# Editing an antibody Fv against 6-carboxy-5,6,7,8-tetrahydropterin synthase

Target, 6-carboxy-5,6,7,8-tetrahydropterin synthase from Verrucomicrobiota: MFTVTKEFRFEAAHALPHLPEGHKCRRLHGHSYKFRVEVDGELDERGFVIDYAEISAEVNPIVDYLDHKNLNDLFDFHTSAENLAKWIFDELSKTLAVSRIVLFETANTSVIYPAR

Starting Fv, numbered sequentially along each chain: VH: EVQLQESGPSLVKPSQTLSLTCSVTGDSVTSLPWSWIRKFPGNKLEYMGYIDFRGYQSYHPSLKSRISITRDTSKNQYYLQLNSVTTEDTATYYCARRPNRYWGQGTSVTVSS VL: DIVLTQSPATLSVTPGDSVSLSCRASQSYEIVLHWYQQKSHESPRLLIKYEGELASGIPSRFSGSGSGTDFTLSINSVETEDFGMYFCQQSYGGLTTFGGGTKLEIK

This is the structural model for those sequences.
């Protein structure tokens, strides 16, 4: 069993308007998001779990959708890192046998979906 | 300014296929998820499904066996097809952009013999 | 499956009255709740987003509150143009569901 990974980045703004008044995240703010796509599997006859180009082909449209956007214009759910990670996982799962998404809002904070 | 307009037949016979068109101006049908929603007599709303920016569909589980949502990017239109209709499919049908903040005016469809 | 139960089914009031409409969700986990108004022969109109944020162009007599499973739409001093249907709506798990609606009608 091997895990193949690839990382992607996008810039986006959002607000979390459900948070208490005075909370910083209630106001519009931005992040430099990074996420890692993980694919678990066994080697095929070529010696690959999956080609990195196949991962990029499926992920790039999702990155383009999110990048340089206000996420509140895209989604009617609260755009927490948890909900974004789940959304990315669910969308990729339509076309890719993705095993996990790891989403970073900052260099040192992340969410893993699904949890191990 | 985003505008949506439904078009199609107002009367369909039972067992036939209902086909509706949503014409979109002011935005691309590839920009966001584009939805079909219907309102039954008695004022109940049902979310039928959507087609997303990549062209993939998500359908209400009760309709999954007989619904199809497609699009034509060159005409900036998207479509509802509902197979094997019964009188219980009589409703006003709306197209809407998700998040459901822009709605068409609705088109009334009656299913009867 | 998340069920949204709206009550009352019908609310008869005189213009100038203040009213509250209830929406109760079958579960509380990650529910995000929006409110729509639909007048006769019109499309639904977004009133309240994210439980309590007033949508653009909506009069301040409308307000929303609630969390968890219990949500409320309030109208201070109902005006004649406010009569019609009110629906709550949520989109957990990629599926959108609507409540059964409350009809606000003139007494």
């Amino acid at each position: 069993m091997f895990t193949v990974t690839k990382e992607f980045r996008f810039e986006a703004a959002h607000a979390l308007p459900h948070l208490p008044e005075g909370h910083k995240c209630r106001r519009l703010h931005g992040h430099s998001y990074k996420f890692r796509v993980e694919v678990d599997g066994e080697l095929d006859e070529r010696g690959f779990v999956i080609d990195y180009a196949e991962i990029s082909a499926e992920v790039n449209p999702i990155v383009d959708y999110l990048d340089h956007k206000n996420l509140n214009d895209l989604f009617d759910f609260h755009t927490s890192a948890e909900n974004l990670a789940k959304w990315i996982f669910d969308e990729l799962s339509k076309t890719l046998a993705v095993s996990r998404i790891v989403l970073f809002e900052t260099a040192n904070t992340s969410v893993i979906y699904p949890a191990r | 300014e985003v505008q949506l307009q439904e078009s199609g037949p107002s009367l369909v016979k039972p067992s036939q296929t209902l086909s509706l068109t949503c014409s979109v101006t002011g935005d691309s049908v590839t920009s966001l998820p584009w939805s079909w929603i219907r309102k039954f007599p008695g004022n109940k709303l049902e979310y039928m499904g959507y087609i997303d920016f990549r062209g993939y569909q998500s359908y209400h589980p009760s309709l999954k066996s007989r619904i199809s949502i497609t699009r034509d990017t060159s005409k900036n239109q998207y479509y509802l097809q509902l197979n094997s209709v019964t009188t219980e499919d009589t409703a006003t049908y709306y197209c809407a952009r998700r998040p459901n903040r822009y709605w068409g005016q609705g088109t009334s469809v009656t299913v009867s013999s | 499956d998340i069920v949204l139960t709206q009550s009352p089914a019908t609310l008869s009031v005189t213009p100038g009255d203040s009213v509250s409409l209830s929406c109760r969700a079958s579960q509380s986990y990650e529910i995000v709740l929006h409110w729509y108004q639909q007048k006769s022969h019109e499309s639904p109109r977004l009133l309240i987003k994210y439980e309590g944020e007033l949508a653009s162009g909506i009069p301040s007599r409308f307000s929303g509150s609630g969390s968890g499973t219990d949500f409320t739409l309030s109208i201070n001093s109902v005006e004649t143009e406010d009569f019609g249907m009110y629906f709550c709506q949520q989109s957990y798990g990629g599926l959108t569901t609507f409540g059964g609606g409350t009809k606000l009608e003139i007494k």

All structures and outcomes here are computed, not measured.

## Round 1: heavy-chain Arg98→Lys

What does swapping one positive residue for another in CDR-H3 do?

Prediction: Binding is stronger, and this design becomes the parent for the next round. Arg98 only grazes target Asp76, and Lys makes no lasting contact. However, light-chain Tyr50 now packs against Asp76 and light-chain Gln89 hydrogen-bonds to it, so the benefit may be indirect.

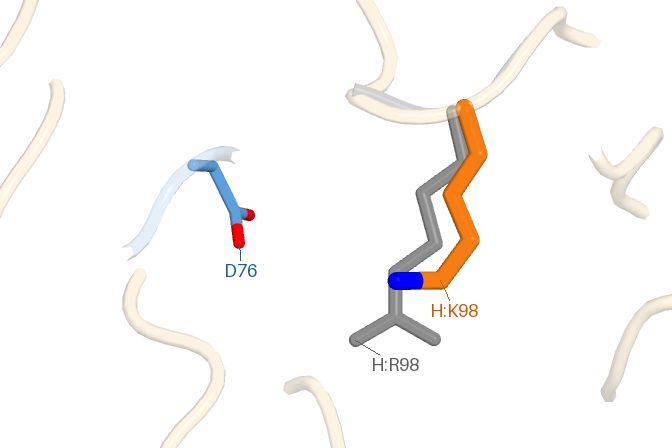
Heavy-chain Arg98→Lys near Asp76, with the old side chain gray, the new one orange and target residues blue. In every panel, a dashed line is a polar contact in that particular model; the text goes by what most predictions agree on, which may be fewer bonds.

## Round 2: light-chain Val32→Ser

How does a smaller, polar residue fare in CDR-L1?

Prediction: Affinity increases, and the edit is kept. Ser retains Val's packing against target Phe77 and His78 and adds a hydrogen bond to the Asp76 backbone. A smaller side chain may fit this loop more easily.

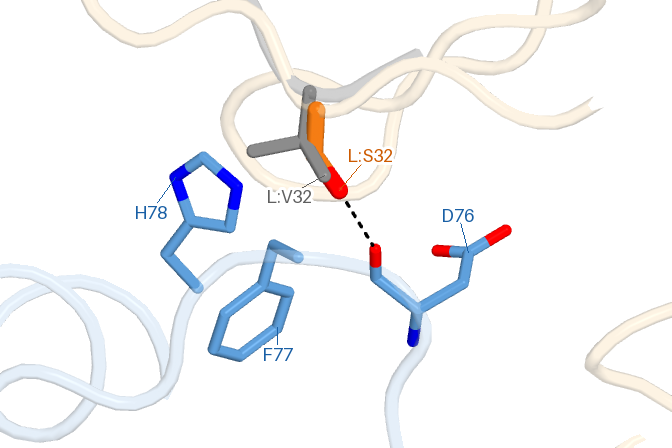
Light-chain Val32→Ser beside target Asp76, Phe77 and His78.

## Round 3: heavy-chain Arg54→Tyr

Can an aromatic ring replace this CDR-H2 arginine?

Prediction: Binding is much weaker, so the parent stays. Tyr still packs against target Pro61 and Ile62 and hydrogen-bonds to the Glu58 backbone, but loses Arg's salt bridge and backbone hydrogen bond with Glu91. That pairing probably matters, although light-chain Tyr50 also loses its bond to the target Asn72 backbone.

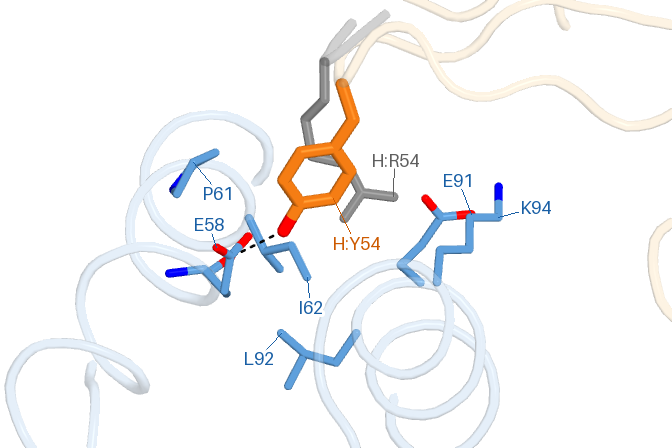
Heavy-chain Arg54→Tyr with target Glu58, Pro61, Ile62 and Glu91.

## Round 4: light-chain Tyr50→Gly

What happens without this CDR-L2 side chain?

Prediction: Affinity decreases sharply, and Tyr stays. It packs against target Pro17, Asn72, Asp76 and His78 and hydrogen-bonds to the backbones of Asn72 and Phe75. Gly keeps none of this, suggesting that Tyr50 is an anchor.

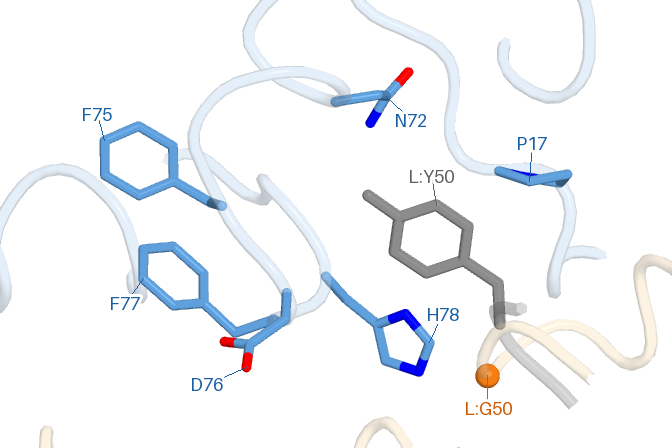
Light-chain Tyr50→Gly with target Pro17, Asn72, Phe75, Asp76 and His78.

## Round 5: light-chain Tyr50→Phe + Glu51→Tyr + Ser91→Thr

How do these CDR-L2 and CDR-L3 edits combine?

Prediction: The design binds far more weakly and is dropped. Lacking a hydroxyl, Phe50 keeps most of the packing but neither backbone hydrogen bond. Tyr51 trades Glu's bond to target His78 for packing and backbone bonds at Pro17 and His18, while Thr91 preserves the Asp76 contacts. The lost bonds are plausible causes, but no edit is isolated.

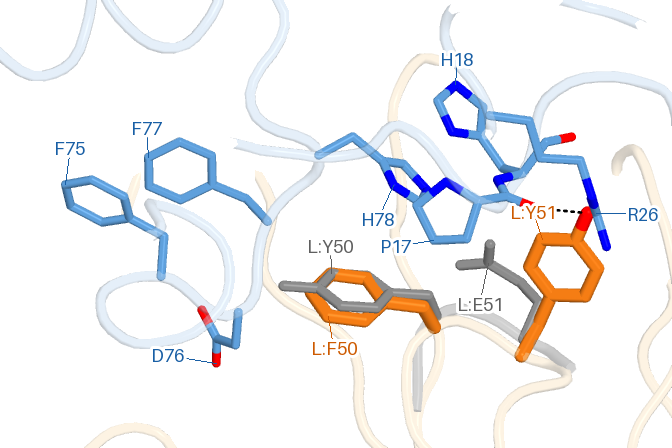
Light-chain Tyr50→Phe + Glu51→Tyr near target Pro17, His18, Phe75 and His78.

## Round 6: heavy-chain Tyr56→His

Does a smaller ring matter here in CDR-H2?

Prediction: Affinity is essentially unchanged, and the parent stays. Tyr packs against target Thr95, whereas His only brushes Lys94 and Thr95. This packing seems to contribute little.

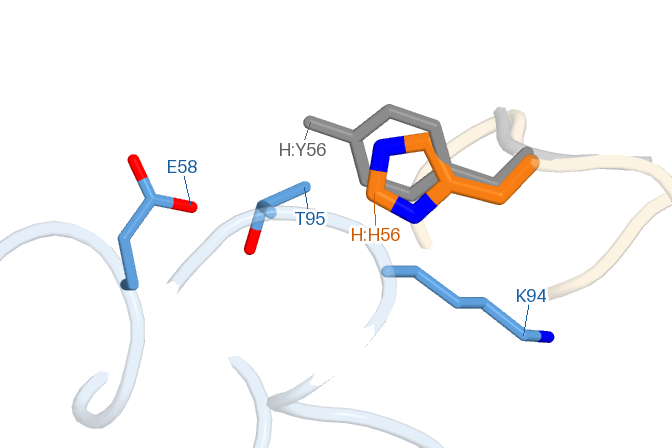
Heavy-chain Tyr56→His near target Lys94 and Thr95.

## Round 7: light-chain Ser91→Arg

What does a positive charge facing target Asp76 do?

Prediction: Binding is weaker, so Ser stays. Arg replaces Ser's hydrogen bond to Asp76 with a salt bridge and also packs against target Phe77, but light-chain Tyr50 loses its bond to the Asn72 backbone. The long side chain may disturb its neighbours.

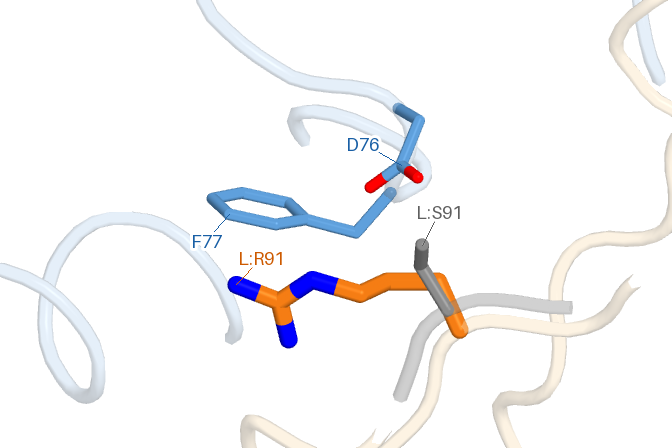
Light-chain Ser91→Arg beside target Asp76 and Phe77.

## Round 8: heavy-chain Tyr56→Phe + light-chain Glu30→Asp + light-chain Gly52→Val

What follows from editing three loops together?

Prediction: The design binds more tightly and becomes the parent. Phe56 packs against target Lys94 as well as Thr95. Asp30 hydrogen-bonds to target His78 and Asn83, where the longer Glu only skimmed Asn83. Val52, unlike Gly, packs against target Pro17, as light-chain Glu53 now does, while light-chain Tyr50 stops packing against His78. Credit cannot go to any one edit.

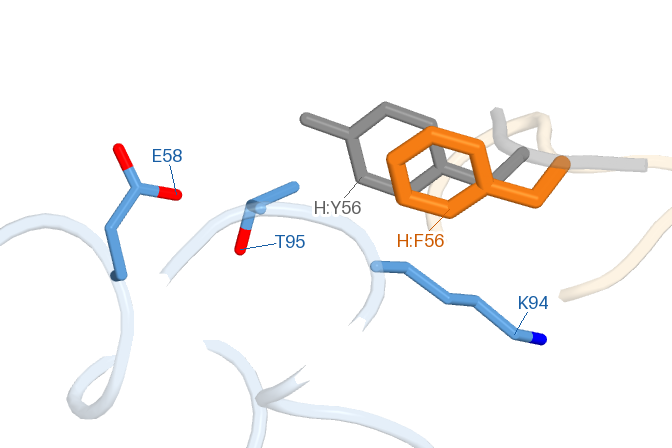
Heavy-chain Tyr56→Phe near target Lys94 and Thr95.

## Round 9: light-chain Glu51→Asp + Val52→Thr + Gly93→Leu

What does reshaping CDR-L2 and enlarging a CDR-L3 residue do?

Prediction: Affinity holds steady, and the parent is retained. Asp51 gives up the bond to target His78 and packs against His18. Thr52 swaps packing on target Pro17 for a bond to its backbone. Leu93 reaches target Phe77, Asn83 and Lys86, which Gly does not. Gains and losses may cancel.

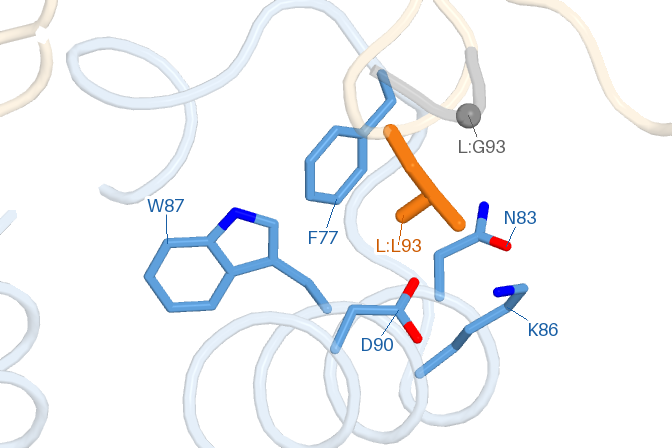
Light-chain Gly93→Leu near target Phe77, Asn83 and Lys86.

## Round 10: light-chain Gly94→His

Does adding a ring in CDR-L3 change anything?

Prediction: Binding is about the same, so Gly stays. Neither residue makes lasting contact with the target, which probably explains the result.

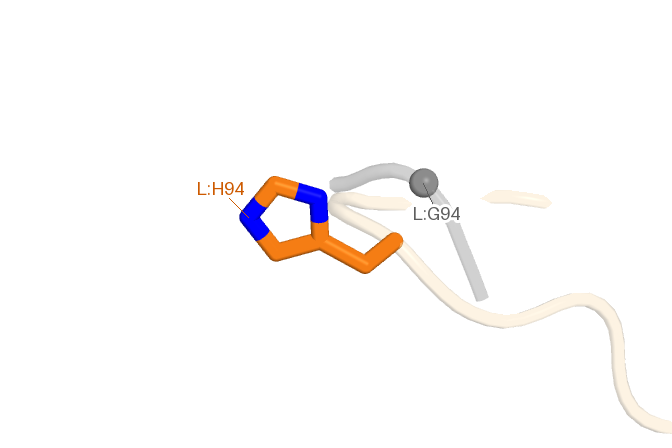
Light-chain Gly94→His, with no target residue close enough to draw.

## Round 11: heavy-chain Pro99→Leu + light-chain Ser32→Phe + light-chain Ser91→Lys

How do three larger residues fare around target Asp76?

Prediction: Affinity decreases greatly, and the edits are discarded. In the parent, Pro99 packs against target Asp73, Phe75 and Asp76, and both serines hydrogen-bond to Asp76. The variant cannot be reliably placed on the target, so its contacts are unknown. Crowding is one possible cause.

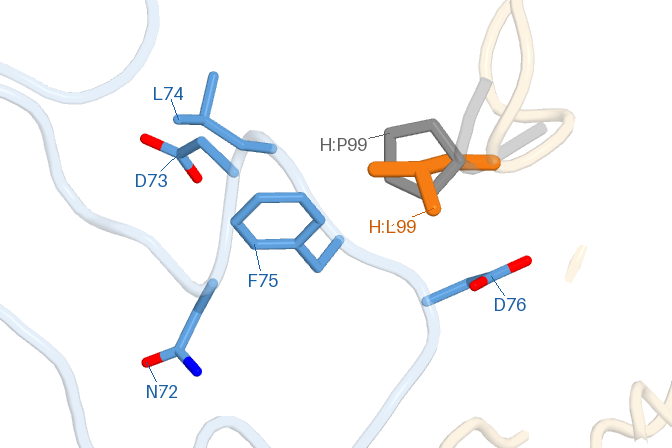
Heavy-chain Pro99→Leu near target Asp73, Phe75 and Asp76.

## Round 12: heavy-chain Phe56→Asp + light-chain His34→Arg + light-chain Tyr92→Thr

What comes of introducing charges on both chains?

Prediction: Binding is comparable, and the parent stays. Asp56 trades packing for a salt bridge with target Lys94, but sits near the like-charged Glu91. Arg34 keeps His's contacts with target Asp76, and position 92 remains out of contact. Elsewhere, heavy-chain Lys98 gains a salt bridge to Asp76 while light-chain Gln89 loses its bond there, among other shifts that may offset each other.

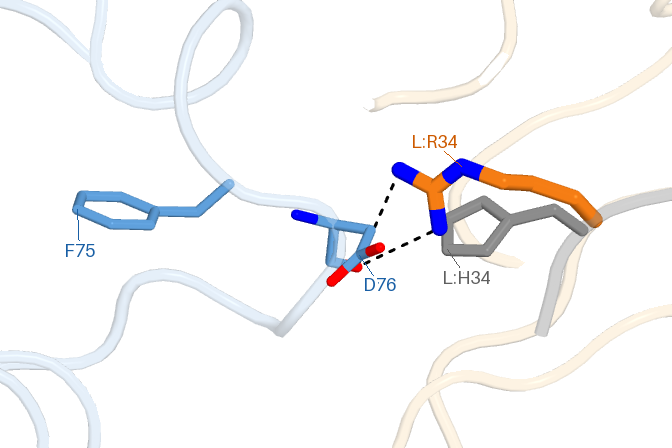
Light-chain His34→Arg beside target Phe75 and Asp76.

## Round 13: heavy-chain Ser31→Lys + heavy-chain Leu32→Glu + light-chain Leu33→Ile

How do two charges in CDR-H1 and a conservative CDR-L1 edit fare?

Prediction: Affinity shows no clear change, so nothing is carried forward. Glu32 loses most of Leu's packing against target Tyr65 and Leu74. Position 31 still only grazes Tyr65, and light-chain position 33 stays out of contact. New packing by heavy-chain Pro33 on Tyr65 and Phe53 on Pro61 may compensate.

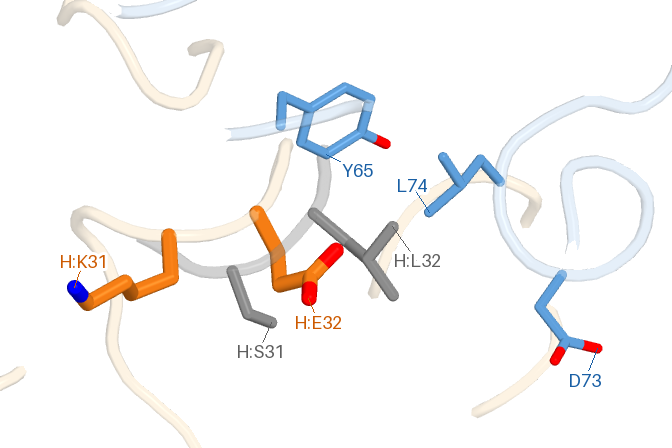
Heavy-chain Ser31→Lys + Leu32→Glu near target Tyr65 and Leu74.

## Round 14: light-chain Gly93→Leu

What does this edit do alone?

Prediction: The design binds about as tightly as the parent, which stays. Leu again adds packing against target Phe77, Asn83 and Lys86. The contacts do not explain why this brings no gain.

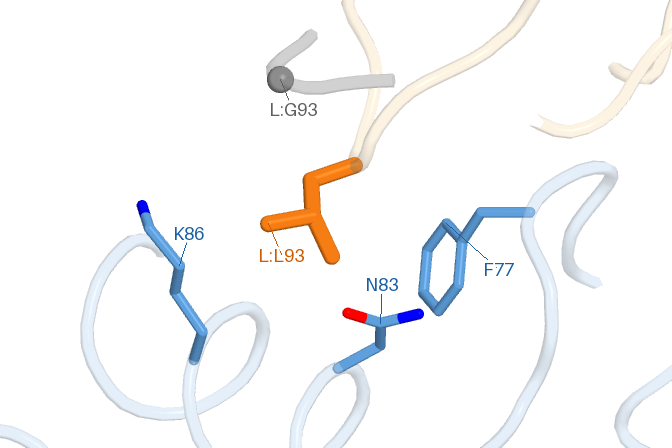
Light-chain Gly93→Leu with target Phe77, Asn83 and Lys86.

## Round 15: light-chain Ser32→Ala

Does this serine's hydroxyl matter?

Prediction: Affinity is similar, and Ser is retained. Ala loses the bond to the target Asp76 backbone but still packs against Phe77 and His78. Small size, more than that bond, may explain Ser's earlier advantage over Val.

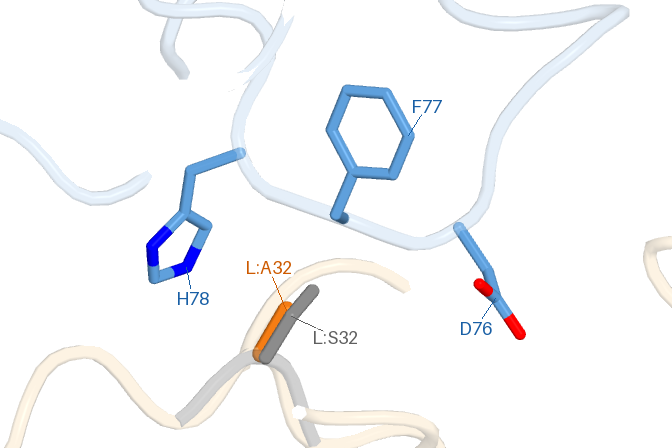
Light-chain Ser32→Ala beside target Asp76, Phe77 and His78.

## Round 16: heavy-chain Arg101→Ser + light-chain Ile31→Asp + light-chain Val52→Thr

How do these three polar replacements combine?

Prediction: Binding is weaker, and the parent stands. Ser101 loses Arg's hydrogen bond to the target Asn72 backbone. Asp31, like Ile, only skims target His78, and Thr52 loosens the contact with Pro17. Light-chain Tyr50 regains packing on His78 but loses its Asn72 bond, and light-chain Asp30 loses both its bonds. These losses probably contribute, though no single edit can be blamed.

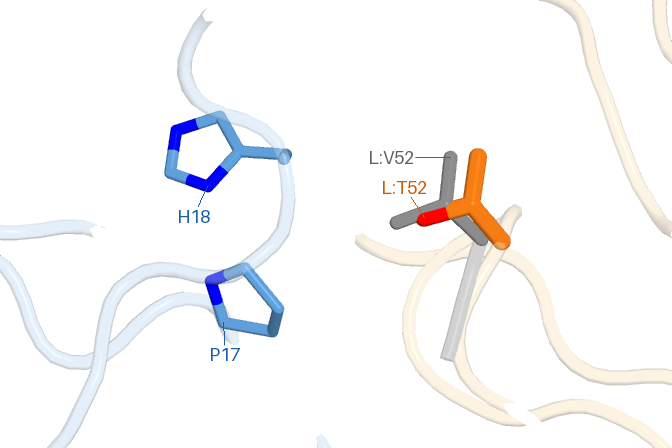
Light-chain Val52→Thr near target Pro17 and His18.

## The final design

The best design comes from round 8 and is predicted to bind far more tightly than the starting Fv. It carries heavy-chain Tyr56→Phe + Arg98→Lys and light-chain Glu30→Asp + Val32→Ser + Gly52→Val.

Final sequences: VH: EVQLQESGPSLVKPSQTLSLTCSVTGDSVTSLPWSWIRKFPGNKLEYMGYIDFRGFQSYHPSLKSRISITRDTSKNQYYLQLNSVTTEDTATYYCARKPNRYWGQGTSVTVSS VL: DIVLTQSPATLSVTPGDSVSLSCRASQSYDISLHWYQQKSHESPRLLIKYEVELASGIPSRFSGSGSGTDFTLSINSVETEDFGMYFCQQSYGGLTTFGGGTKLEIK

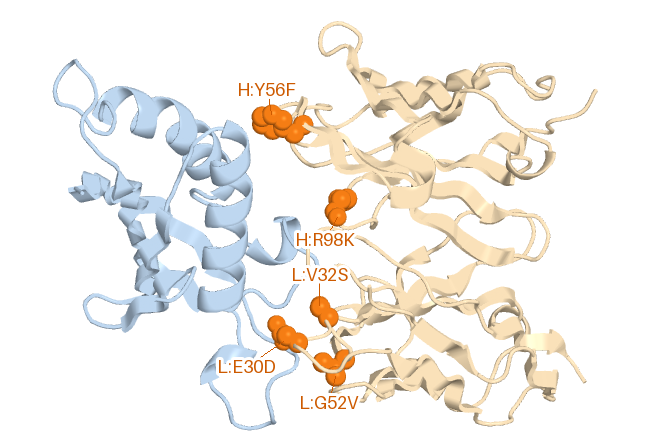
The final complex, with the target pale blue, the binder pale orange and side chains that differ from the start as orange spheres.

## What this target wants

Around target Asn72 to His78, the predictions favor Tyr at light-chain 50, for both packing and backbone hydrogen bonds, and small residues nearby: Ser or Ala at light-chain 32 and Ser at light-chain 91. Lys is preferred to Arg at heavy-chain 98. Heavy-chain Pro99 and Arg101 and light-chain His34 and Gln89 complete this patch, though none is tested alone.

On the target's helices, the predictions favor Arg at heavy-chain 54, paired with Glu91, while neighbouring Phe53 packs against target Ile62, Tyr65 and Trp87. Light-chain Asp30 and Val52 and heavy-chain Phe56 are favored as a set. Heavy-chain 56 and light-chain 93 and 94 appear tolerant.

The predictions argue against stripping light-chain Tyr50, giving up heavy-chain Arg54's salt bridge, or placing long side chains at light-chain 91, even when they complement the charge of target Asp76.